# Tuning a helical minibinder against Cst-III

The starting design is a 93-residue helical minibinder, modelled with its first and fourth helices against an aromatic-rich face of Cst-III from Campylobacter jejuni. All structures and effects on binding described here are computed, and none is a laboratory measurement.

Target sequence: MSMNINALVCGNGPSLKNIDYKRLPKQFDVFRCNQFYFEDRYFVGKDVKYVFFNPFVFFEQYYTSKKLIQNEEYNIENIVCSTINLEYIDGFQFVDNFELYFSDAFLGHEIIKKLKDFFAYIKYNEIYNRQRITSGVYMCATAVALGYKSIYISGIDFYQDTNNLYAFDNNKKNLLNKCTGFKNQKFKFINHSMACDLQALDYLMKRYDVNIYSLNSDV

Starting design: YEGLTPEELEQLVENKLEYLQVLIDEGFDKEDFEELYEIVKEFAEEGAGEELLDFLEEILNDPDAPIPVKEFAFFFLFKVHFFAKIFGERRRR

Here is the predicted structure of the unmutated complex.
């Protein structure tokens, strides 16, 4: 696998509109997540090194990604299922079945578990506190586990990581948005918090000696 | 499954039927998903949600089943097991 030393990790928050492109290194690998393809312009290009989808919507987002690739809307190199806790699925041999049926995708926990202490920390929080780091911090952790030394972030807005305010609103590309069942709150139960994200991010920087830079002006 | 009511399982089935129709409309593996759609729909109309789960497990073990159909079966069963565990735990609290 050919990789750059720098990762550009982009969430979908409003700060994505304010990228200070002059602060980016000459070469970097792009990390995107969730509904990144709702953007109305390519904030960070069409080349995506890694895309991350939550386990509960992975099937739907995987097929959306295939359509984006087929339509040449994006060049997506790696698709990652952002797994942390497998307790609820142990009866299906989840790892073996995923690898058989989604052989062109990755289980994110297999990557992040290289960061043993950090993985134990986030797994404990998901199992016992039902708190999950957001996809933005998950992507940063994955970048650290993959060996990136400098991580540039945008679109990860710690005050409002659980708000539904995106930098964009074009939902026509998301196949899941054609379905009413995905929006049923009866089946939503995982919590995010700014405190969880910031604590996890601080852990990453201090424990693994990596640099994480915000691309937003002023900060 | 113990943690899901029949109504909750029915809703999960309806959500997946709706998504199968989206995949068919977008042209993904159309013949395979059309066949799967009709089978899942028949189970849903008969109120046979638990029998559907057994059928999907058989798909995973069938070496002749198309990969996209196995992908569907795998992730549907995953969602069923997850929500059964979560909802069951909440009710026992």
């Amino acid at each position: 696998m050919s990789m750059n030393i720098n990762a550009l990790v982009c969430g979908n928050g409003p700060s994505l509109k304010n990228i200070d492109y002059k602060r980016l290194p000459k070469q970097f690998d792009v990390f995107r997540c969730n509904q990144f393809y709702f953007e109305d312009r390519y904030f960070v290009g069409k080349d995506v090194k890694y895309v991350f989808f939550n386990p509960f919507v992975f099937f739907e987002q995987y097929y959306t990604s295939k359509k984006l690739i087929q339509n040449e809307e994006y060049n997506i190199e790696n698709i990652v299922c952002s797994t942390i806790n497998l307790e609820y699925i142990d009866g299906f041999q989840f790892v073996d079945n995923f690898e058989l049926y989604f052989s062109d995708a990755f289980l994110g926990h297999e990557i992040i578990k290289k960061l043993k202490d950090f993985f134990a920390y986030i797994k404990y929080n998901e199992i016992y506190n039902r708190q999950r780091i957001t996809s933005g911090v998950y992507m940063c952790a994955t970048a650290v586990a993959l060996g990136y030394k400098s991580i540039y972030i945008s679109g990860i807005d710690f005050y409002q990581d659980t708000n539904n305010l995106y930098a964009f609103d074009n939902n026509k590309k998301n196949l899941l948005n054609k379905c009413t069942g995905f929006k049923n709150q009866k089946f939503k139960f995982i919590n995010h918090s700014m405190a969880c994200d910031l604590q996890a991010l601080d852990y990453l920087m201090k424990r693994y000696d990596v640099n994480i830079y915000s691309l937003n002006s002023d900060v | 499954y113990e943690g899901l009511t029949p109504e909750e399982l029915e809703q999960l089935v309806e959500n997946k039927l709706e998504y199968l129709q989206v995949l068919i409309d977008e042209g993904f593996d159309k013949e395979d998903f059309e066949e799967l759609y009709e089978i899942v729909k028949e189970f849903a109309e008969e109120g046979a949600g638990e029998e559907l789960l057994d059928f999907l497990e058989e798909i995973l073990n069938d070496p002749d089943a198309p990969i996209p159909v196995k992908e569907f079966a795998f992730f549907f069963l995953f969602k069923v097991h997850f929500f059964a565990k979560i909802f069951g735990e909440r009710r026992r609290r």

On binder helix 4, Phe74, Phe75 and Phe78 cover a patch that includes target Phe56, Phe59, Phe94 and Phe102. Helix 1 lays Tyr19 against target Phe59 and Leu175, while its Glu26 pairs with target Lys67 and Lys178. This design is the current lead until a mutant outperforms it.

## 1. Y19F+V40A+F82A

Y19F+V40A+F82A comes out about level in the prediction, so the starting design stays. In helix 1, Phe19 lacks the hydroxyl that bonded to the backbone of target Glu60, but adds packing on target Leu176. In helix 4, Ala82 keeps target Phe56 and Tyr88 and loses Phe189. Binder position 40 makes no steady target contact. Neither the hydroxyl nor the ring at 82 seems essential, though effects could cancel.

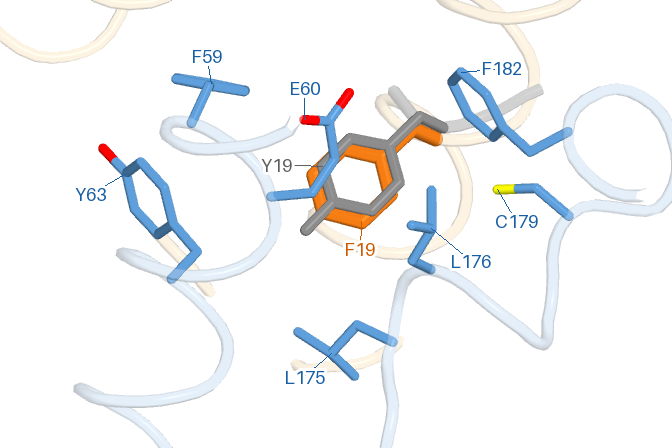
Y19F near target Phe59, Glu60 and Leu176, with the old side chain gray, the new one orange and target residues blue. Throughout, dashed lines are the polar contacts of just the one model drawn; the text goes by what most predictions agree on, which may be fewer bonds.

## 2. V22L+L60F+F82M

V22L+L60F+F82M is computed to be strongly unfavorable and is dropped. In the lead, binder Val22 rests on target Leu175 and Lys178, Leu60 on target Tyr101, and Phe82 on target Phe56, Tyr88 and Phe189. Larger residues at 22 and 60 might crowd the interface, but the mutant cannot be placed reliably, so the cause is unknown.

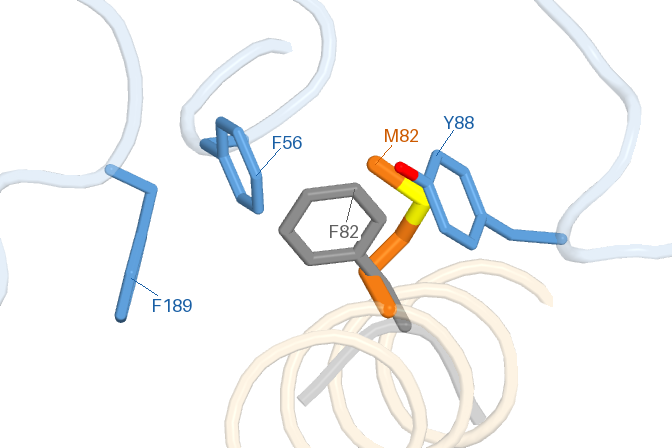
F82M, shown with target Phe56, Tyr88 and Phe189.

## 3. E26D+E57W+F82Y

The prediction puts E26D+E57W+F82Y far behind the current lead, again without a dependable binding mode. Binder Asp26 may be too short for the target lysines, Tyr82 brings a hydroxyl to an aromatic contact, and Trp57 adds bulk in helix 3, where glutamate had no steady target partner. None can be blamed individually.

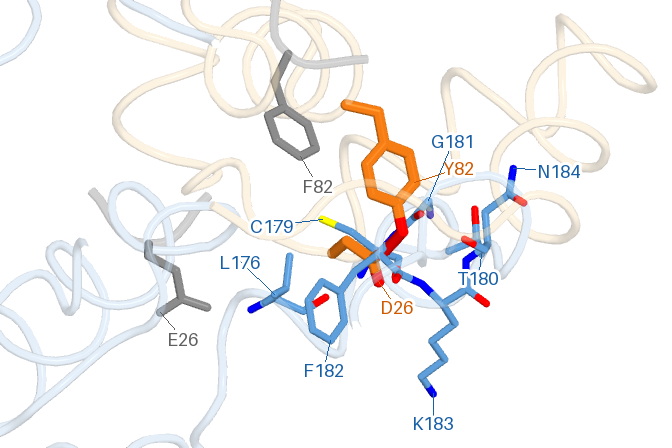
F82Y and E26D, with the mutant overlaid on the earlier design's pose and target Leu176 and Cys179 to Asn184 drawn.

## 4. N15Q

N15Q comes out behind in the prediction and is not kept. Binder Asn15, in helix 1, simply rests on target Gly181. The longer glutamine also hydrogen-bonds to that residue's backbone and to target Gln185. These gains do not explain the setback, and they show that extra hydrogen bonds need not improve a design.

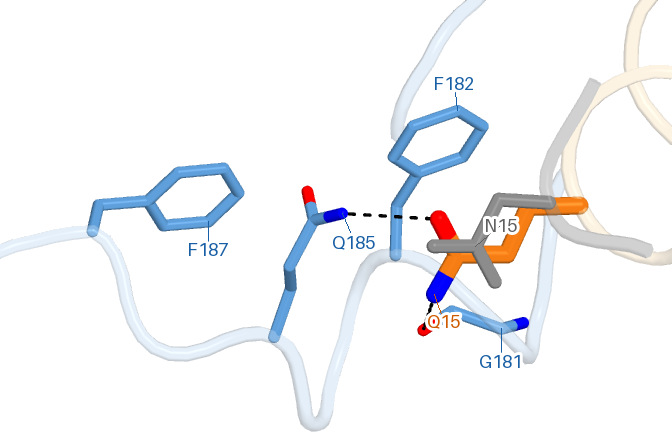
N15Q beside target Gly181, Gln185 and Phe187.

## 5. E26F+F82W+F87A

E26F+F82W+F87A is computed to be unfavorable and is set aside. Binder Phe26 gives up the salt bridges to target Lys67 and Lys178, touching target Tyr37 and Phe38 instead. Trp82 trades target Phe189 for Ile89 and Ile190, and Ala87 moves from target Phe187 to Phe189. The lost charge pairing is a plausible cost, although it is not isolated.

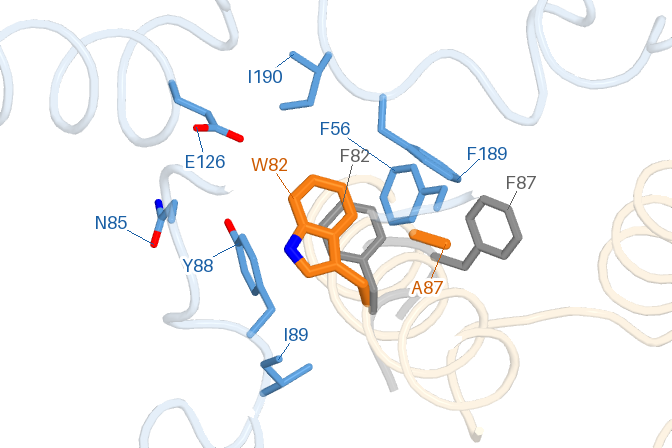
F82W and F87A with target Phe56, Tyr88, Ile89, Phe189 and Ile190.

## 6. E89W

With E89W, the design falls behind in the prediction, leaving the lead unchanged. Binder Glu89, at the end of helix 4, has no steady target contact, whereas tryptophan leans on target Arg130. The new contact does not account for the result, but exposing a large hydrophobic ring at the rim may be costly.

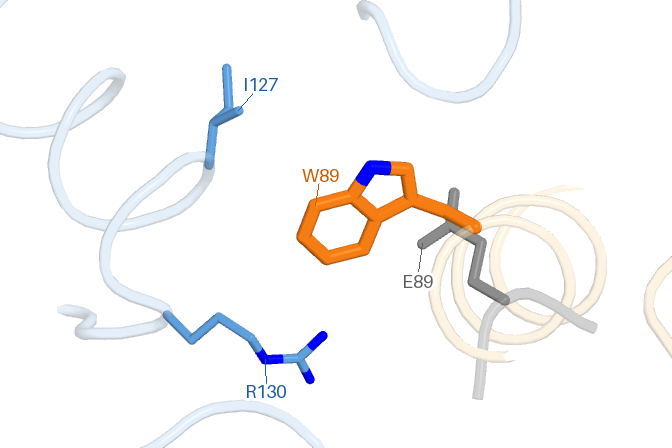
E89W next to target Ile127 and Arg130.

## 7. E71I+H81R

E71I+H81R, both in helix 4, is computed to be unfavorable and goes no further. Binder Ile71 retains target Phe59 and Tyr101, but loses Phe102 and cannot make glutamate's hydrogen bond to target Tyr63. Arg81 leaves target Phe92 and only grazes Tyr88, while binder Leu60 also loses target Tyr101. Position 71 may need a polar tip despite its aromatic surroundings.

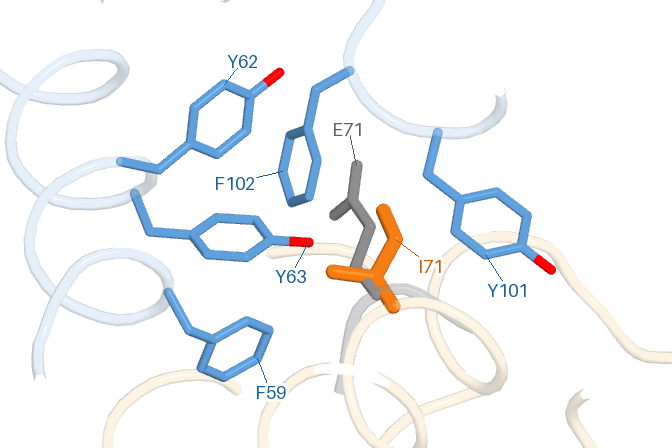
E71I among target Phe59, Tyr63, Tyr101 and Phe102.

## 8. E71Q

E71Q comes out ahead in the prediction and becomes the current lead. Binder Gln71 keeps glutamate's packing and its hydrogen bond to target Tyr63, and adds a bond to the backbone of target Tyr101. An amide can donate to a backbone carbonyl, which a carboxylate cannot. That probably explains the gain, perhaps helped by removing a negative charge from among the rings.

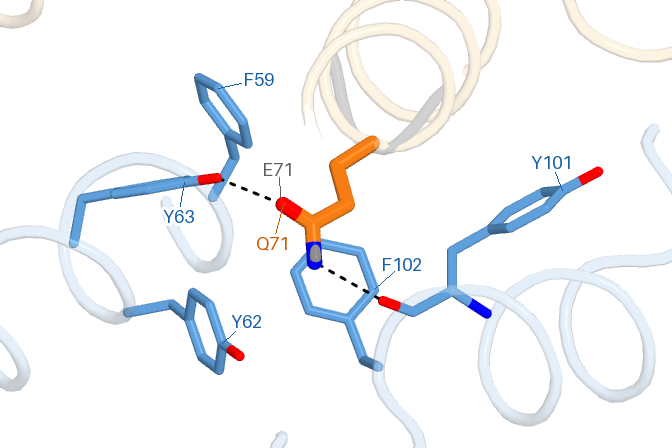
E71Q with target Phe59, Tyr63, Tyr101 and Phe102.

## 9. L12H+Y19F+D29H

L12H+Y19F+D29H is computed to be favorable, and all three substitutions carry forward. In the loop after helix 1, binder His29 settles against target Tyr63, which aspartate only brushed. Phe19 keeps tyrosine's packing without the bond to target Glu60, and position 12 has no steady target contact before or after. The histidine ring at 29 is an attractive explanation, but the credit belongs to the group.

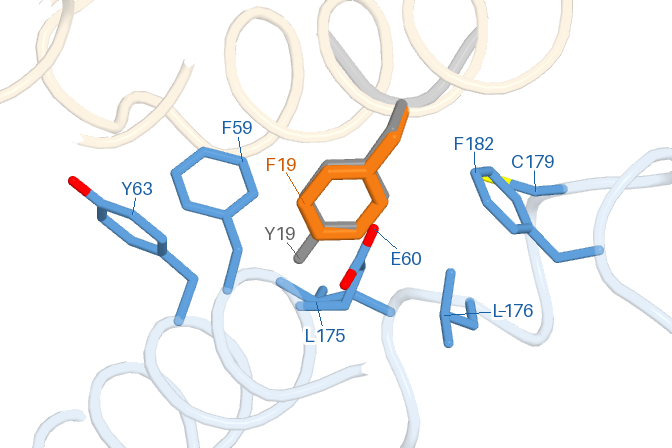
Y19F amid target Phe59, Glu60, Leu175, Cys179 and Phe182.

## 10. K16Q+F82V

K16Q+F82V moves ahead in the prediction and takes over as the current lead. In helix 1, binder Gln16 surrenders the salt bridge to target Glu60, and in helix 4, Val82 retains only target Phe56. Elsewhere, binder Gln71 gains packing on target Tyr63 and Phe74 regains target Phe102, though some other contacts lapse. Less bulk at 82 may let helix 4 seat better, but the two effects cannot be separated.

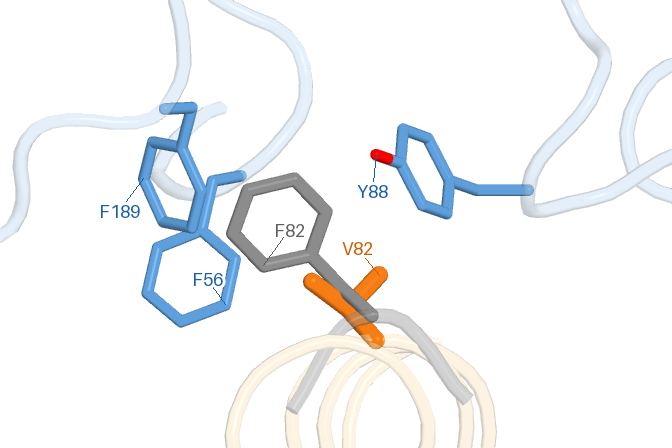
F82V facing target Phe56, Tyr88 and Phe189.

## 11. F19Y+Q71E

Reverting two positions with F19Y+Q71E is computed to be unfavorable, so the lead stands. Binder Tyr19 packs as phenylalanine does, without recovering its hydrogen bond. Glu71 still bonds to target Tyr63 but loses target Tyr101 altogether. Given mutant 8, position 71 is the likelier cause.

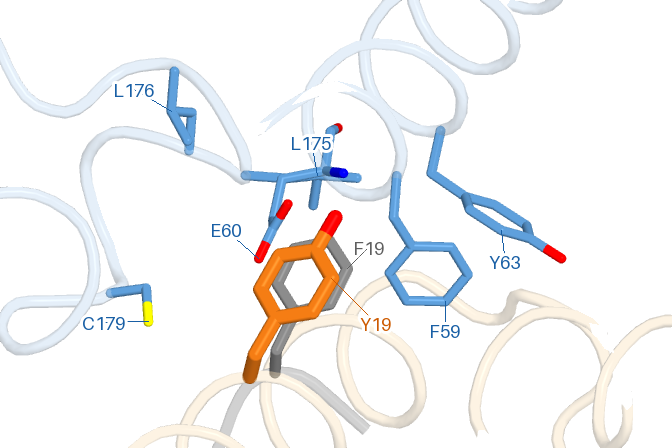
F19Y beside target Phe59, Glu60, Leu175 and Cys179.

## 12. E18D+Q71R+F78Y

E18D+Q71R+F78Y roughly ties with the current lead in the prediction and is not adopted. The shorter binder Asp18 loses helix 1's hydrogen bonds to target Thr180 and Gly181. Arg71 preserves the bonds to target Tyr63 and the Tyr101 backbone and adds one to Tyr62, while Tyr78 exchanges target Phe92 for Phe56. Arginine appears able to fill glutamine's donor role, though gains and losses may offset.

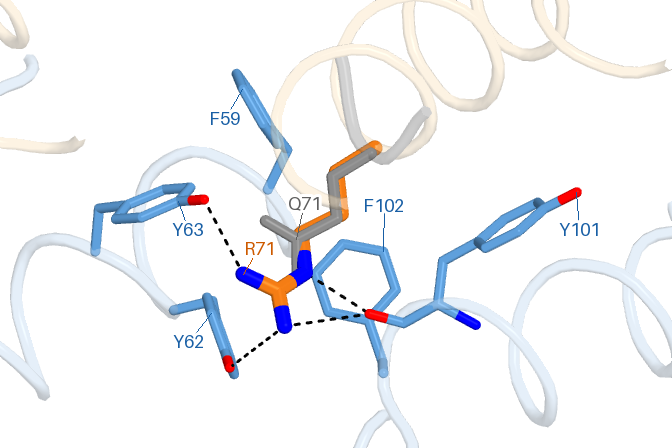
Q71R with target Tyr62, Tyr63 and Tyr101.

## 13. F19W+F83Y

F19W+F83Y is computed to be about neutral, and the lead is retained. Binder Trp19 extends to target Tyr63, while neighboring binder Leu23 loses target Phe59. In helix 4, Tyr83 swaps target Phe187 for a hydrogen bond to Gln185. Both sites seem to accept another aromatic residue, with no net benefit.

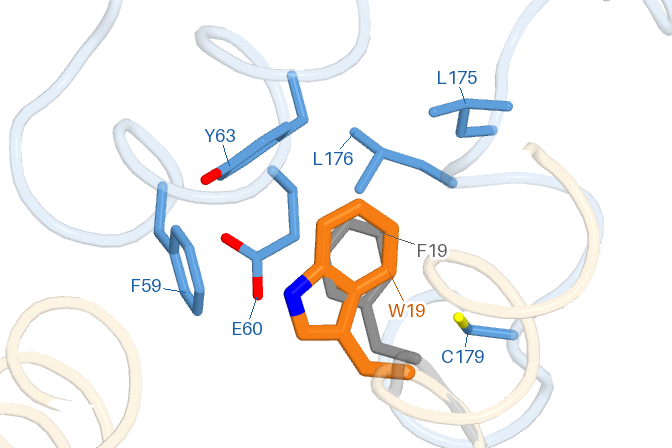
F19W among target Phe59, Tyr63, Leu175 and Cys179.

## 14. F78I

F78I makes little difference in the prediction and is not carried forward. Binder Ile78 loses target Pro55 but still meets Ile89, Phe92 and Phe94. This part of the helix 4 interface apparently values hydrophobic bulk more than a ring as such.

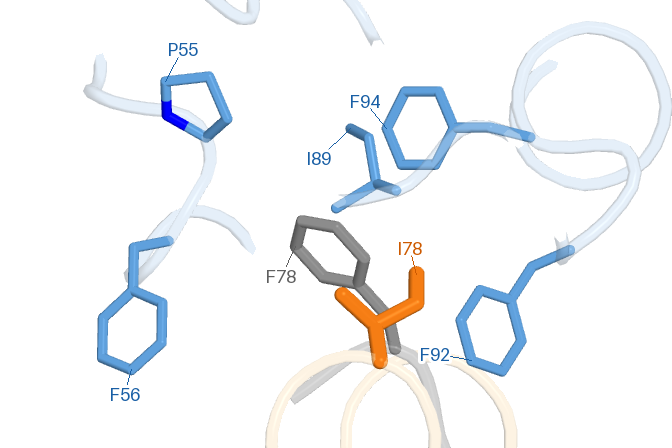
F78I with target Pro55, Ile89, Phe92 and Phe94.

## 15. F19Y+F75R+V82F

F19Y+F75R+V82F lands far behind in the prediction and is discarded. Binder Arg75 forms a salt bridge with target Glu60 but abandons target Phe58, Phe94 and Phe102. Tyr19 loses target Leu175, and Phe82 reaches target Tyr88 and Phe187. Putting a charge into the aromatic core is the likeliest problem, although both reversions may contribute.

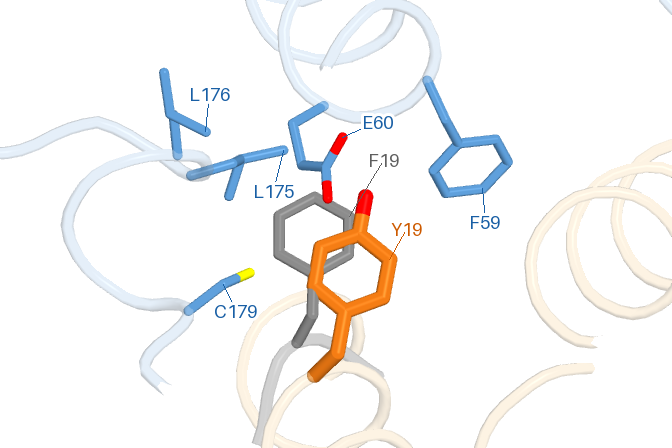
F19Y near target Phe59, Leu175 and Cys179.

## 16. Q16K+Q71E

Q16K+Q71E is computed to be markedly unfavorable and is not retained. Binder Lys16 restores the salt bridge to target Glu60, while Glu71 again loses the bond to the target Tyr101 backbone. The ion pair evidently does not compensate, and the contacts alone do not explain so large a drop.

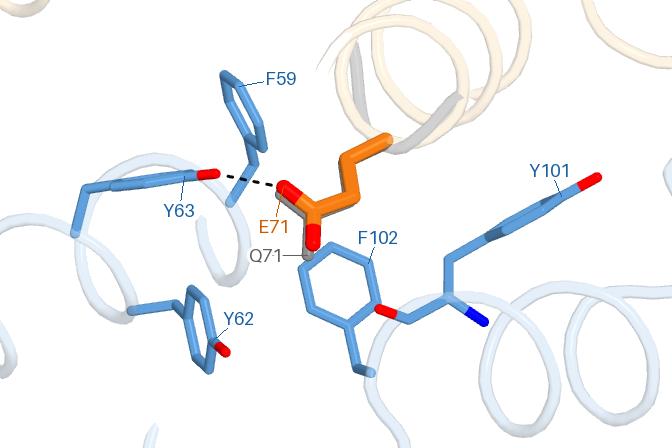
Q71E with target Phe59, Tyr63, Tyr101 and Phe102.

## The resulting design

The best design overall is mutant 10, which carries L12H+K16Q+Y19F+D29H+E71Q+F82V. It comes out far ahead of the start in the prediction, with a confidently modelled interface.

Final design: YEGLTPEELEQHVENQLEFLQVLIDEGFHKEDFEELYEIVKEFAEEGAGEELLDFLEEILNDPDAPIPVKQFAFFFLFKVHVFAKIFGERRRR

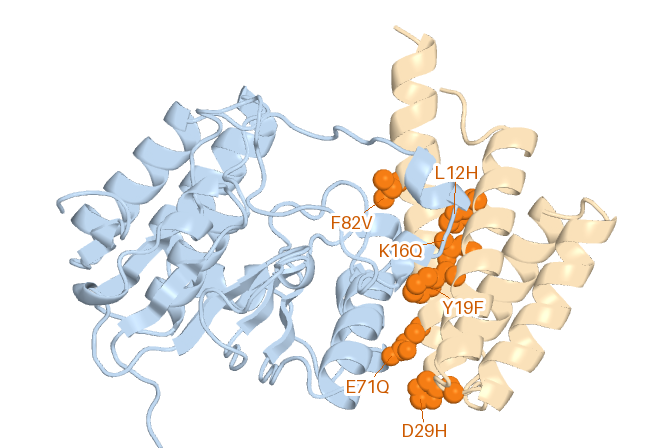
The final complex, with the target pale blue, the binder pale orange and side chains that differ from the start as orange spheres.

The predictions favor a hydrophobic helix 4 over the target's aromatic patch, with phenylalanines at binder positions 74 and 75, and phenylalanine or isoleucine at 78. The clearest preference is at binder 71, where a long hydrogen-bond donor, best supported as glutamine, engages target Tyr63 and the Tyr101 backbone.

In and after helix 1, the favored design has an aromatic residue at 19 against target Phe59 and Leu175, glutamate at 26 for target Lys67 and Lys178, and histidine at 29 on target Tyr63. Small side chains suit binder 82, and the salt bridge from binder 16 looks dispensable. These preferences rest on combined substitutions and are less certain.

The predictions argue against glutamate at binder 71, glutamine at 15 and tryptophan at 89, and more tentatively against isoleucine at 71, a charge at 75 and bulk at 82.